# Design review: a nanobody against a Bacillales amino acid transporter

A tryptophan in a loop, with a threonine just before it and a lysine before that, is the most distinctive residue of this site. It belongs to the target, an amino acid transporter from Bacillales (the sequence may be a single domain of it). Around it lie a helix face, a strand with a second tryptophan and a tyrosine, and loops that complete the surface. The binder is a nanobody, numbered straight along its chain. The structures and the trial outcomes in this document are all computed, not measured in any experiment.

Target sequence: MSFEQCQYVTSLMAKFNKTWFIAGGWAIDLFMEKETREHKDIEIAIYRKDQLNLKTYLRELDFRKVIKSEFHNWENEFLELPIHEIHATNKSNGDKIEVLLNESKDNDWEFRRDLRICSPLNSVWSYSETGIPYLNPEIVLLYKAKNTREKDHQDFITVKDHLDNKKRQWLKSALELHEPEHKWIQFLI

Starting design: QVQLVESGGGLVQAGGSLRLSCAASGRTFKKYLMAWFRQAPGKEREFVAAVLSAGFTFYADSVKGRFTISRDNAKNTVFLQMNSLKPEDTAVYYCAARDLRTFGLDVDAFSYWGQGTQVTVSS

This is the structural model for those sequences.
Amino acid sequence: MSFEQCQYVTSLMAKFNKTWFIAGGWAIDLFMEKETREHKDIEIAIYRKDQLNLKTYLRELDFRKVIKSEFHNWENEFLELPIHEIHATNKSNGDKIEVLLNESKDNDWEFRRDLRICSPLNSVWSYSETGIPYLNPEIVLLYKAKNTREKDHQDFITVKDHLDNKKRQWLKSALELHEPEHKWIQFLI
Amino acid sequence: QVQLVESGGGLVQAGGSLRLSCAASGRTFKKYLMAWFRQAPGKEREFVAAVLSAGFTFYADSVKGRFTISRDNAKNTVFLQMNSLKPEDTAVYYCAARDLRTFGLDVDAFSYWGQGTQVTVSS
């Protein structure tokens, strides 16, 4: 059945009472309502302010924080920028979930790499036909614009004609601010 | 707006079974996580089971393996099959609906509630 990893994470997170959503390449596929390519990892996002709620909720998993591409134990400290990536591992089977810490301020989501780029909290994620929450594709693509890999470019090509005009213009404007030389800008009319 | 009406409660001997039904009014039934809660005398209302429109289910530990939640999206109906009933299952059972843009399974996540149906399990 399609979206099995997303369904697993949704079940795991069912009782978590703070905002969370699927991020990364799986969010693209949830927007497209089909698996467009293979994905090795599953990413979710939470807001930075809720990190300790998540740690308590998933206390049976092993948490590691990522600093300069290296894994470190996450003790009881509150993680601040530039730390934005946490890995949770199920000890019994080795399954991993990547957790991305997103920024929020005054009811807005903020792009951690460029604070000029923001959106209302309620406008950055959607839910699938089956109730799975996912980060909106224009925001996923903004993250992928830094060090764009071939698979990230394929995600853009897959999605670009499915974005409505508001989403295309949002992404174009964000790239003009943050990555003004990015090749995607010319395709966002 | 959603209106929820429960039925199927009653008196049953320990070890017995009951099936609860919840009829929902409204054309947007599929946009809700549907759940059962219960409240015993003198206790707080507690989560029992929930089901998403795609059929994903969630259970409280105290009922797992004994209770089964299901939904019929075509008939706007939610069911709770309760097997192997114990005296401690005695409570008023409530049907509830949560918007998909809300998170969690706590009482305050649910915006719509039925009137409740009494289940009494005698020893």

The loop tryptophan is the target's Trp20. In the starting model, the binder's CDR3 covers Trp20 and the strand residues Trp125 and Tyr127, while CDR2 lies along the target helix that carries Gln7, Ser11 and Ala14. Each trial below is compared with the incumbent, the best design so far.

## Trial 1: R101V

Arg101 is in the binder's CDR3. Its side chain hydrogen-bonds to the backbone of the target's Asn122 and lies against Trp125 and Tyr127. The substitution puts a short, uncharged valine there.

The variant scores far below the starting design, which remains the incumbent. Val101 only grazes Trp125 and Tyr127, and a new hydrogen bond from the backbone of the binder's Leu100 to Tyr127 does not make up the difference. The likely reason is that valine's side chain is short and nonpolar.

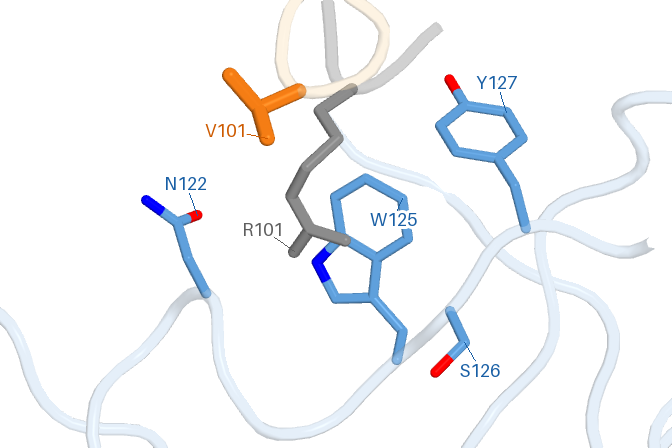
Close-up of R101V, with the old side chain gray, the new one orange and the target's Asn122, Trp125, Ser126 and Tyr127 blue. Dashes in these pictures mark polar contacts in a single prediction; the text counts only contacts that most of the models share.

## Trial 2: L100I and R101L

Two neighbors in CDR3 change together. In the incumbent, Leu100 rests on the target's Tyr127, and Arg101 makes the contacts described in Trial 1.

The pair is inferior by the score, and the incumbent stays. Ile100 has only slight contact with Trp125 and Tyr127, while Leu101 sits against Asn122 without a hydrogen bond. Losing the polar side chain at 101 probably contributes, but the trial cannot separate the two substitutions.

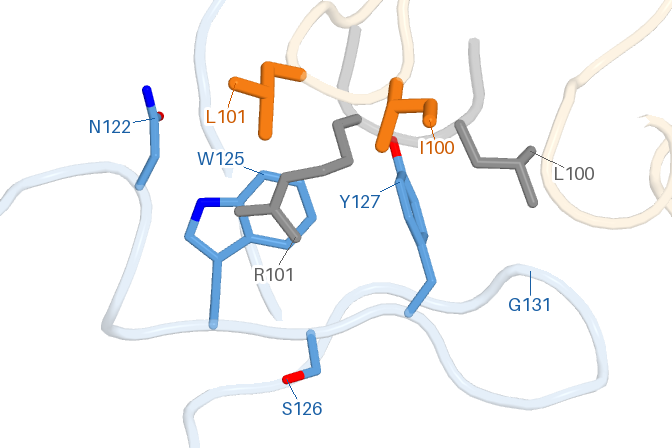
Close-up of L100I and R101L beside the target's Asn122, Trp125, Ser126, Tyr127 and Gly131.

## Trial 3: S53P and D99S

Ser53, in CDR2, lightly meets the target's Glu129. Asp99, in CDR3, has no steady contact with the target. Proline replaces the first and serine the second.

This variant is predicted to bind more tightly than the incumbent, so both substitutions are carried forward. Pro53 makes light contact with Glu129 and Thr130, and Ser99 still has no steady partner. The clearer gains belong to unchanged binder residues: Leu100 now also reaches Gly131, and Arg101 adds a side-chain hydrogen bond to the backbone of Trp125. The contacts do not show which substitution is responsible.

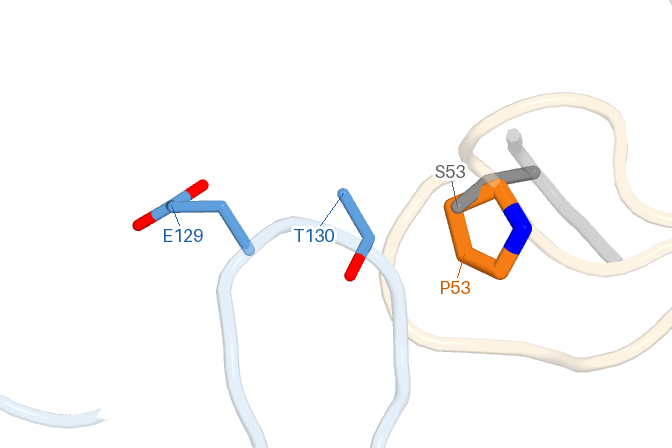
Close-up of S53P beside the target's Glu129 and Thr130.

## Trial 4: A54G

Ala54 is in CDR2, where its small side chain sits against the target's Thr130. Glycine removes that side chain altogether.

The single substitution is predicted to be helpful and becomes part of the incumbent. Gly54 now forms a backbone-to-backbone hydrogen bond with Thr130, and the neighboring Pro53 settles on the same residue. In exchange, the binder's Phe47 loses its contact with Lys15, and Asp106 its hydrogen bond to Asn17. Glycine's lack of bulk may be what lets the two backbones meet.

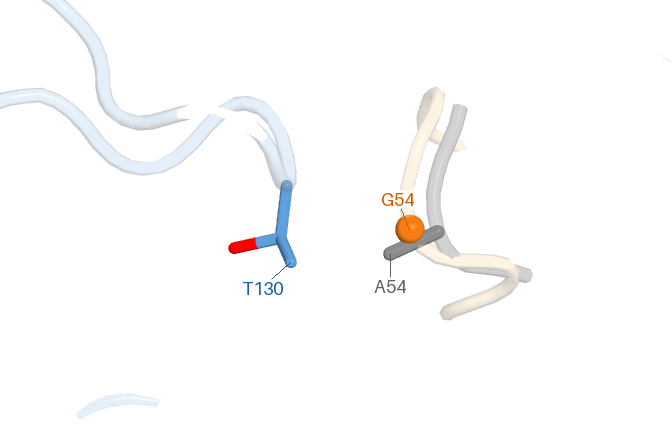
Close-up of A54G beside the target's Thr130.

## Trial 5: F103L

Phe103, in CDR3, has the broadest contact of any binder residue: the target's Asn17, Lys18, Thr19, Trp20, Trp125 and Pro133. Leucine is also hydrophobic, but smaller and not aromatic.

By the score, the variant is far inferior, and the incumbent stands. Leu103 keeps Thr19, Trp20 and Trp125 but gives up the other three. The backbone hydrogen bond between the binder's Gly104 and the target's Phe16 also disappears, although Phe47 regains Lys15 and Asp106 regains Asn17. Leucine is probably too small to cover this surface.

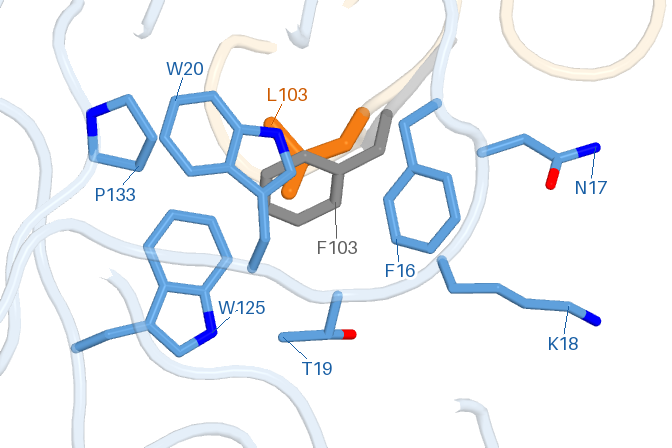
Close-up of F103L beside the target's Phe16, Asn17, Lys18, Thr19, Trp20, Trp125 and Pro133.

## Trial 6: F56L, T57A and D106T

Phe56, in CDR2, lies on the target helix at Gln7, Thr10 and Ser11. Its neighbor Thr57 has no steady contact, and Asp106, in CDR3, just brushes Asn17. All three change at once.

The triple variant scores above the incumbent and replaces it. Leu56 keeps Gln7 and Thr10 but not Ser11, while Ala57 and Thr106 have no steady contact. The binder's Phe47 again rests on Lys15. These modest shifts do not explain the gain, and no one substitution can be credited with it.

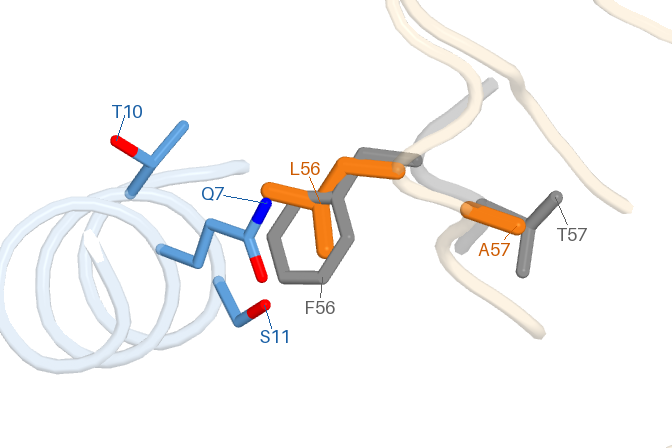
Close-up of F56L and T57A beside the target's Gln7, Thr10 and Ser11.

## Trial 7: L100I and G104R

Both substitutions are in CDR3. Leu100 rests on the target's Tyr127 and Gly131, and Gly104 shares a backbone-to-backbone hydrogen bond with Phe16. Isoleucine changes the shape of the first side chain, and arginine adds a long, charged one at the second.

The combination is predicted to be very harmful, and the incumbent is kept. The model gives no trustworthy placement for the variant, so there are no new contacts to interpret. Arginine's bulk at a position that had no side chain is a plausible cause, though L100I may share the blame.

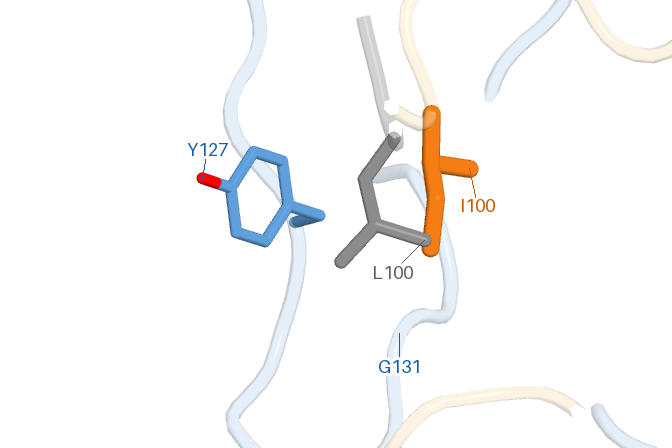
Close-up of L100I, laid onto the earlier design's pose, beside the target's Tyr127 and Gly131.

## Trial 8: L100N and F103V

Leu100 again starts on the target's Tyr127 and Gly131, and Phe103 on its broad patch around Trp20. Asparagine makes position 100 polar, and valine makes position 103 much smaller.

The variant is predicted to bind far more weakly, so nothing is carried forward. Asn100 keeps only Tyr127, and Val103 only Lys18, Thr19 and Trp125. The binder's Arg101 loses its contacts with Trp125 and Tyr127. New hydrogen bonds appear, from the backbone of Tyr59 to Lys15 and from both the Arg98 side chain and the Thr102 backbone to Tyr127, yet they do not rescue the score. The shared loss of hydrophobic surface is the likely reason.

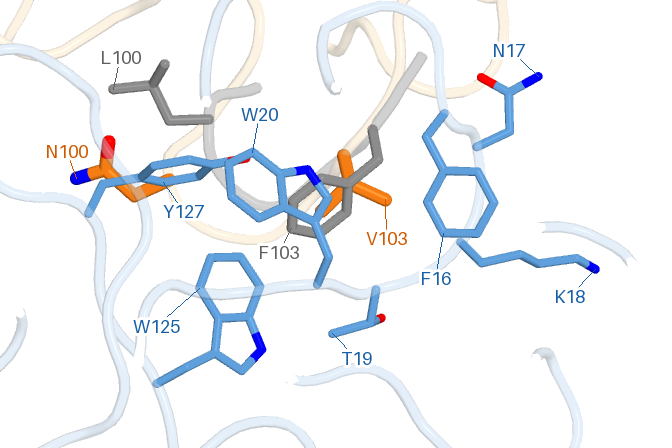
Close-up of L100N and F103V beside the target's Phe16, Asn17, Lys18, Thr19, Trp20, Trp125 and Tyr127.

## Trial 9: G54A, F58Y and G104R

In CDR2, Gly54 has its backbone hydrogen bond with the target's Thr130, and Phe58 lies on the helix at Thr10, Ser11 and Ala14. In CDR3, Gly104 pairs with the backbone of Phe16. The substitutions add a methyl group, a hydroxyl group and a long charged chain, respectively.

Far below the incumbent is where this variant scores, and the incumbent is unchanged. No reliable pose is available to show what replaces the old contacts. Arginine at 104 is the largest change and a reasonable suspect, but the three cannot be separated.

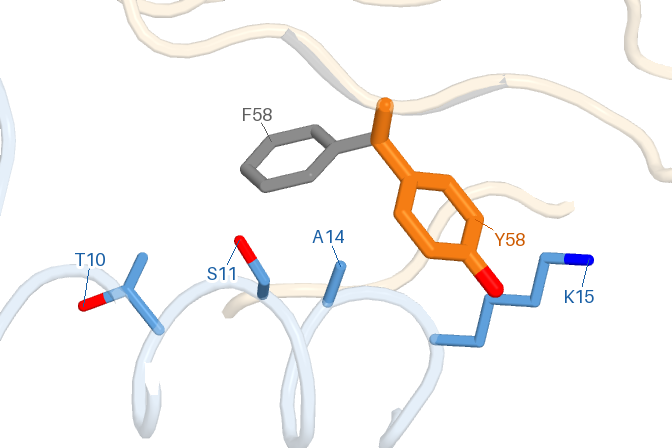
Close-up of F58Y, laid onto the earlier design's pose, beside the target's Thr10, Ser11, Ala14 and Lys15.

## Trial 10: F103Q

Phe103 is tested alone again, still covering Asn17, Lys18, Thr19, Trp20, Trp125 and Pro133 on the target. Glutamine is flexible and polar.

The substitution is predicted to be harmful, and the incumbent holds its place. Gln103 touches Thr19 and Trp20 and hydrogen-bonds to both the backbone and the side chain of Trp20. Those polar contacts probably cannot replace the aromatic surface that is lost.

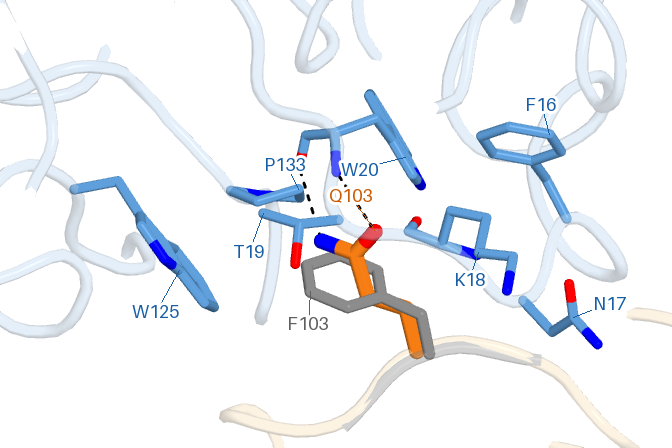
Close-up of F103Q beside the target's Phe16, Asn17, Lys18, Thr19, Trp20, Trp125 and Pro133.

## Trial 11: P53I, L100F and R101S

Pro53 sits against the target's Thr130 and Gly131, and Leu100 against Tyr127 and Gly131. Arg101 hydrogen-bonds to the backbones of Asn122 and Trp125 while lying on Trp125 and Tyr127. All three are replaced.

Measured against the incumbent, the variant is inferior by the score and is dropped. Ile53 keeps Thr130 only. Phe100 stays on Tyr127 and adds a backbone hydrogen bond to it, but leaves Gly131. Ser101 makes only faint contact with Trp125 and Tyr127. Serine's short reach may account for part of the loss, but the other two changes cloud the reading.

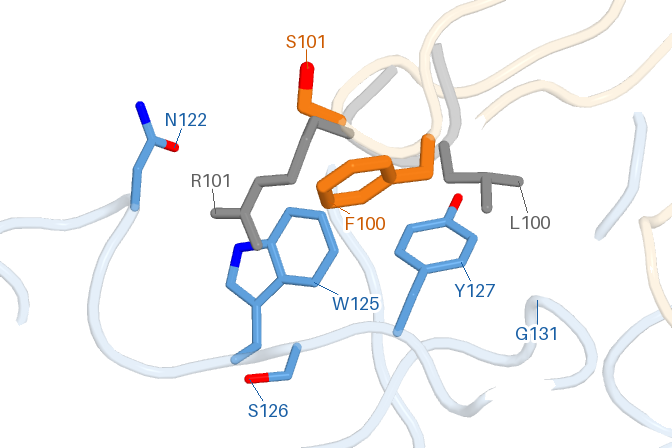
Close-up of L100F and R101S beside the target's Asn122, Trp125, Ser126, Tyr127 and Gly131.

## Trial 12: L52N, F58L and F103H

In CDR2, Leu52 rests on the target's Gly131 and Phe58 on Thr10, Ser11 and Ala14. In CDR3, Phe103 covers the patch around Trp20. Asparagine, leucine and histidine take their places.

The variant scores far below the incumbent, which stays. Its modelled placement is too uncertain to yield contacts. Polar groups replacing hydrophobic ones at 52 and 103 may be to blame, without showing which matters more.

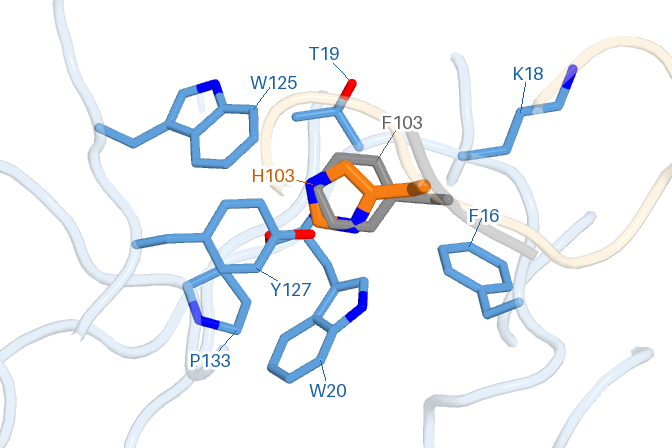
Close-up of F103H beside the target's Phe16, Lys18, Thr19, Trp20, Trp125, Tyr127 and Pro133.

## Trial 13: L52S and G104I

Leu52 starts on the target's Gly131, and Gly104 in its backbone pairing with Phe16. Serine is small and polar, and isoleucine is bulky and branched.

Together they are predicted to be very harmful, and neither is retained. Here too, the model does not settle on a dependable pose. Added bulk at 104 is a likely problem, but the loss of Leu52 cannot be ruled out.

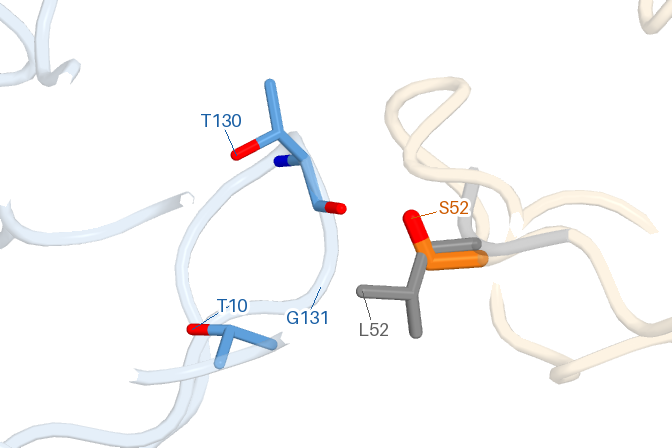
Close-up of L52S, laid onto the earlier design's pose, beside the target's Thr10, Thr130 and Gly131.

## Trial 14: R101Q

Arg101 is tested alone, starting from its hydrogen bonds to the backbones of the target's Asn122 and Trp125 and its contact with Trp125 and Tyr127. Glutamine is shorter and has no charge, but remains polar.

The substitution is predicted to be harmless: it ranks level with the incumbent, which is retained. Gln101 shows only faint contact with Trp125 and Tyr127, and no hydrogen bond. The contacts alone would suggest a loss, so they do not explain the tie.

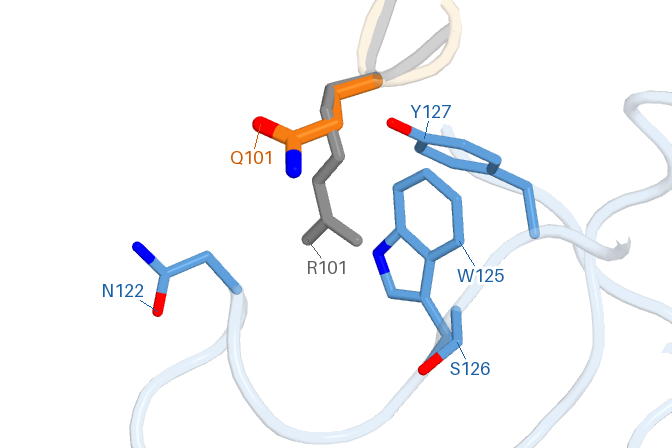
Close-up of R101Q beside the target's Asn122, Trp125, Ser126 and Tyr127.

## Trial 15: G54Q, L56N and L105Q

Gly54 is hydrogen-bonded through its backbone to the target's Thr130, Leu56 lies on Gln7 and Thr10, and Leu105, in CDR3, rests on Ala14 and Lys15. Each receives a polar amide side chain.

The triple variant is predicted to bind far more weakly, and the incumbent remains. There is no dependable pose from which to read new contacts. Polar groups in place of two hydrophobic leucines, plus bulk at 54, could each contribute.

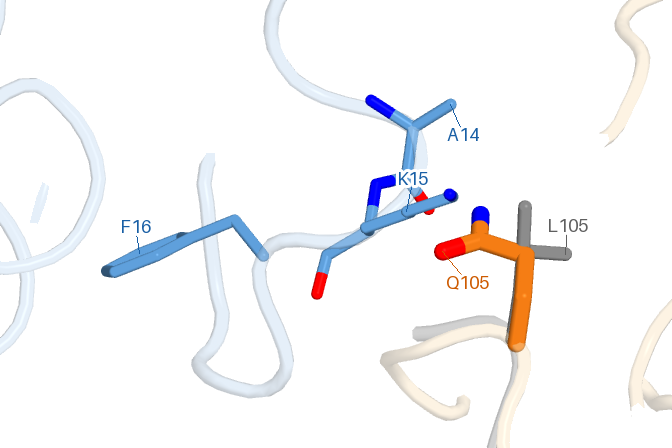
Close-up of L105Q, laid onto the earlier design's pose, beside the target's Ala14, Lys15 and Phe16.

## Trial 16: F58I

Phe58, in CDR2, lies on the target helix at Thr10, Ser11 and Ala14. Isoleucine is smaller and not aromatic, but still hydrophobic.

Neither variant nor incumbent is superior by the score, and the incumbent is kept. Ile58 touches only Ala14. Retained hydrophobic character may be enough here, despite the smaller footprint.

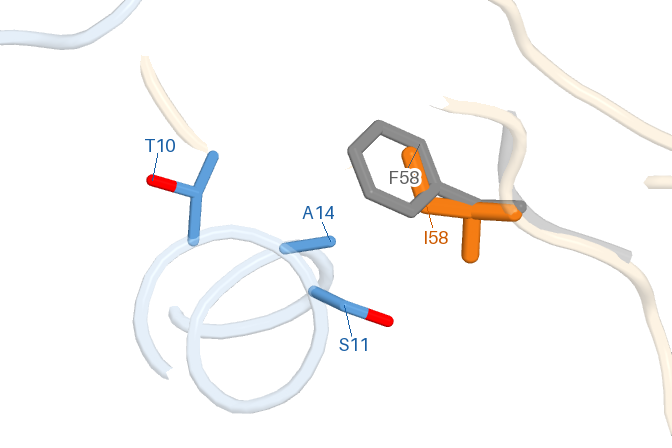
Close-up of F58I beside the target's Thr10, Ser11 and Ala14.

## Trial 17: K31F

Lys31 is in CDR1, at the edge of the interface, where it just reaches the target's Tyr127. Phenylalanine swaps its positive charge for an aromatic ring.

The variant scores neither above nor below the incumbent in any meaningful way, and it is not carried forward. Phe31 has the same marginal contact with Tyr127, which fits a position that contributes little either way.

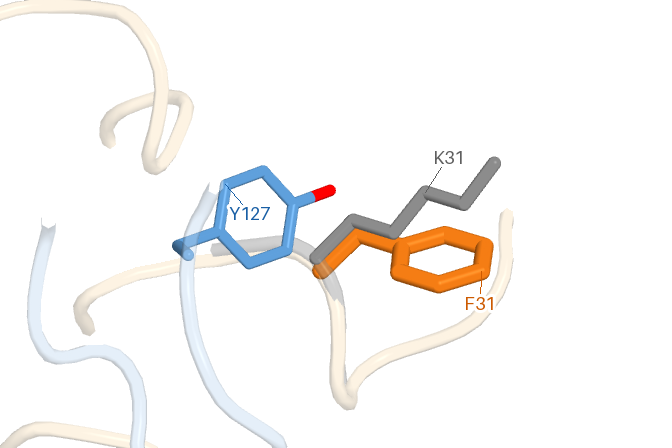
Close-up of K31F beside the target's Tyr127.

## Trial 18: F58W and L100F

Phe58 starts on the helix at Thr10, Ser11 and Ala14, and Leu100 on the target's Tyr127 and Gly131. Both receive larger aromatic side chains.

The pair is predicted to be harmful, and the incumbent stays. Trp58 keeps all three helix contacts and adds a hydrogen bond to the backbone of Ser11, and Phe100 keeps both of its partners. Elsewhere, however, the binder loses Phe47 on Lys15, Pro53 on Gly131 and the Gly54 backbone bond to Thr130. The extra bulk may disturb these neighboring contacts.

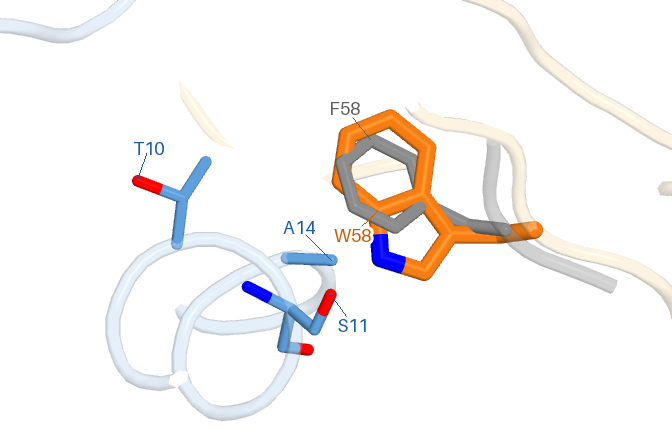
Close-up of F58W beside the target's Thr10, Ser11 and Ala14.

## The overall best

The best design is the incumbent set in Trial 6. It carries S53P, A54G, F56L, T57A, D99S and D106T, and it scores far above the starting design.

Final design: QVQLVESGGGLVQAGGSLRLSCAASGRTFKKYLMAWFRQAPGKEREFVAAVLPGGLAFYADSVKGRFTISRDNAKNTVFLQMNSLKPEDTAVYYCAARSLRTFGLTVDAFSYWGQGTQVTVSS

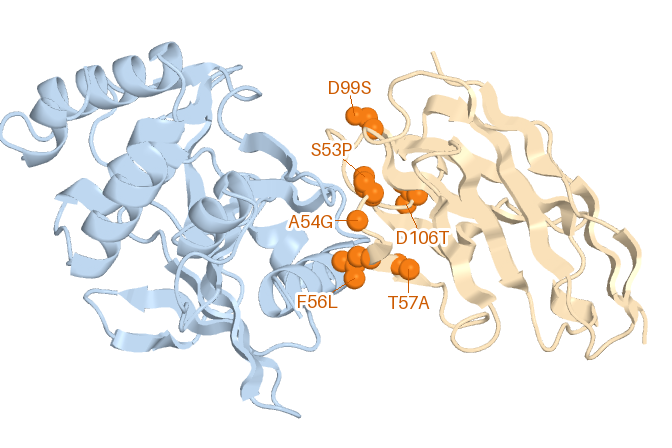
The whole final complex, with the target pale blue, the binder pale orange and the side chains that differ from the start shown as orange spheres.

## What this target wants from a binder

The predictions favor a large aromatic residue at binder position 103, set over the target's Trp20, Trp125 and the loop beside them. Leucine and glutamine both lose there when tested alone, and valine and histidine sit in losing combinations. This is the clearest lesson of the series.

Position 101 favors a long, polar side chain. Arginine hydrogen-bonds to the backbones of Asn122 and Trp125 in the model, and glutamine ranks level with it even without those bonds, but valine alone is much worse. Leucine and serine also lose, in company with other changes.

Glycine at 54 is supported by a direct gain over alanine, beside the target's Thr130. Glycine at 104, paired with Phe16, looks worth keeping, since every variant with a larger residue there fares far worse, though never as a lone change. Leucines at 52, 100 and 105 deserve similar, tentative protection: every combination that alters them loses.

On the helix side, position 58 accepts phenylalanine or isoleucine, so hydrophobic character seems to matter more than an exact shape. Leucine at 56 and proline at 53 belong to improved combinations, but their own shares are unknown. Position 31 appears free to vary.

What the predictions advise against is shrinking or polarizing position 103, putting a short nonpolar residue at 101 and, with less certainty, adding bulk at 104 or polar groups at the CDR2 and CDR3 leucines.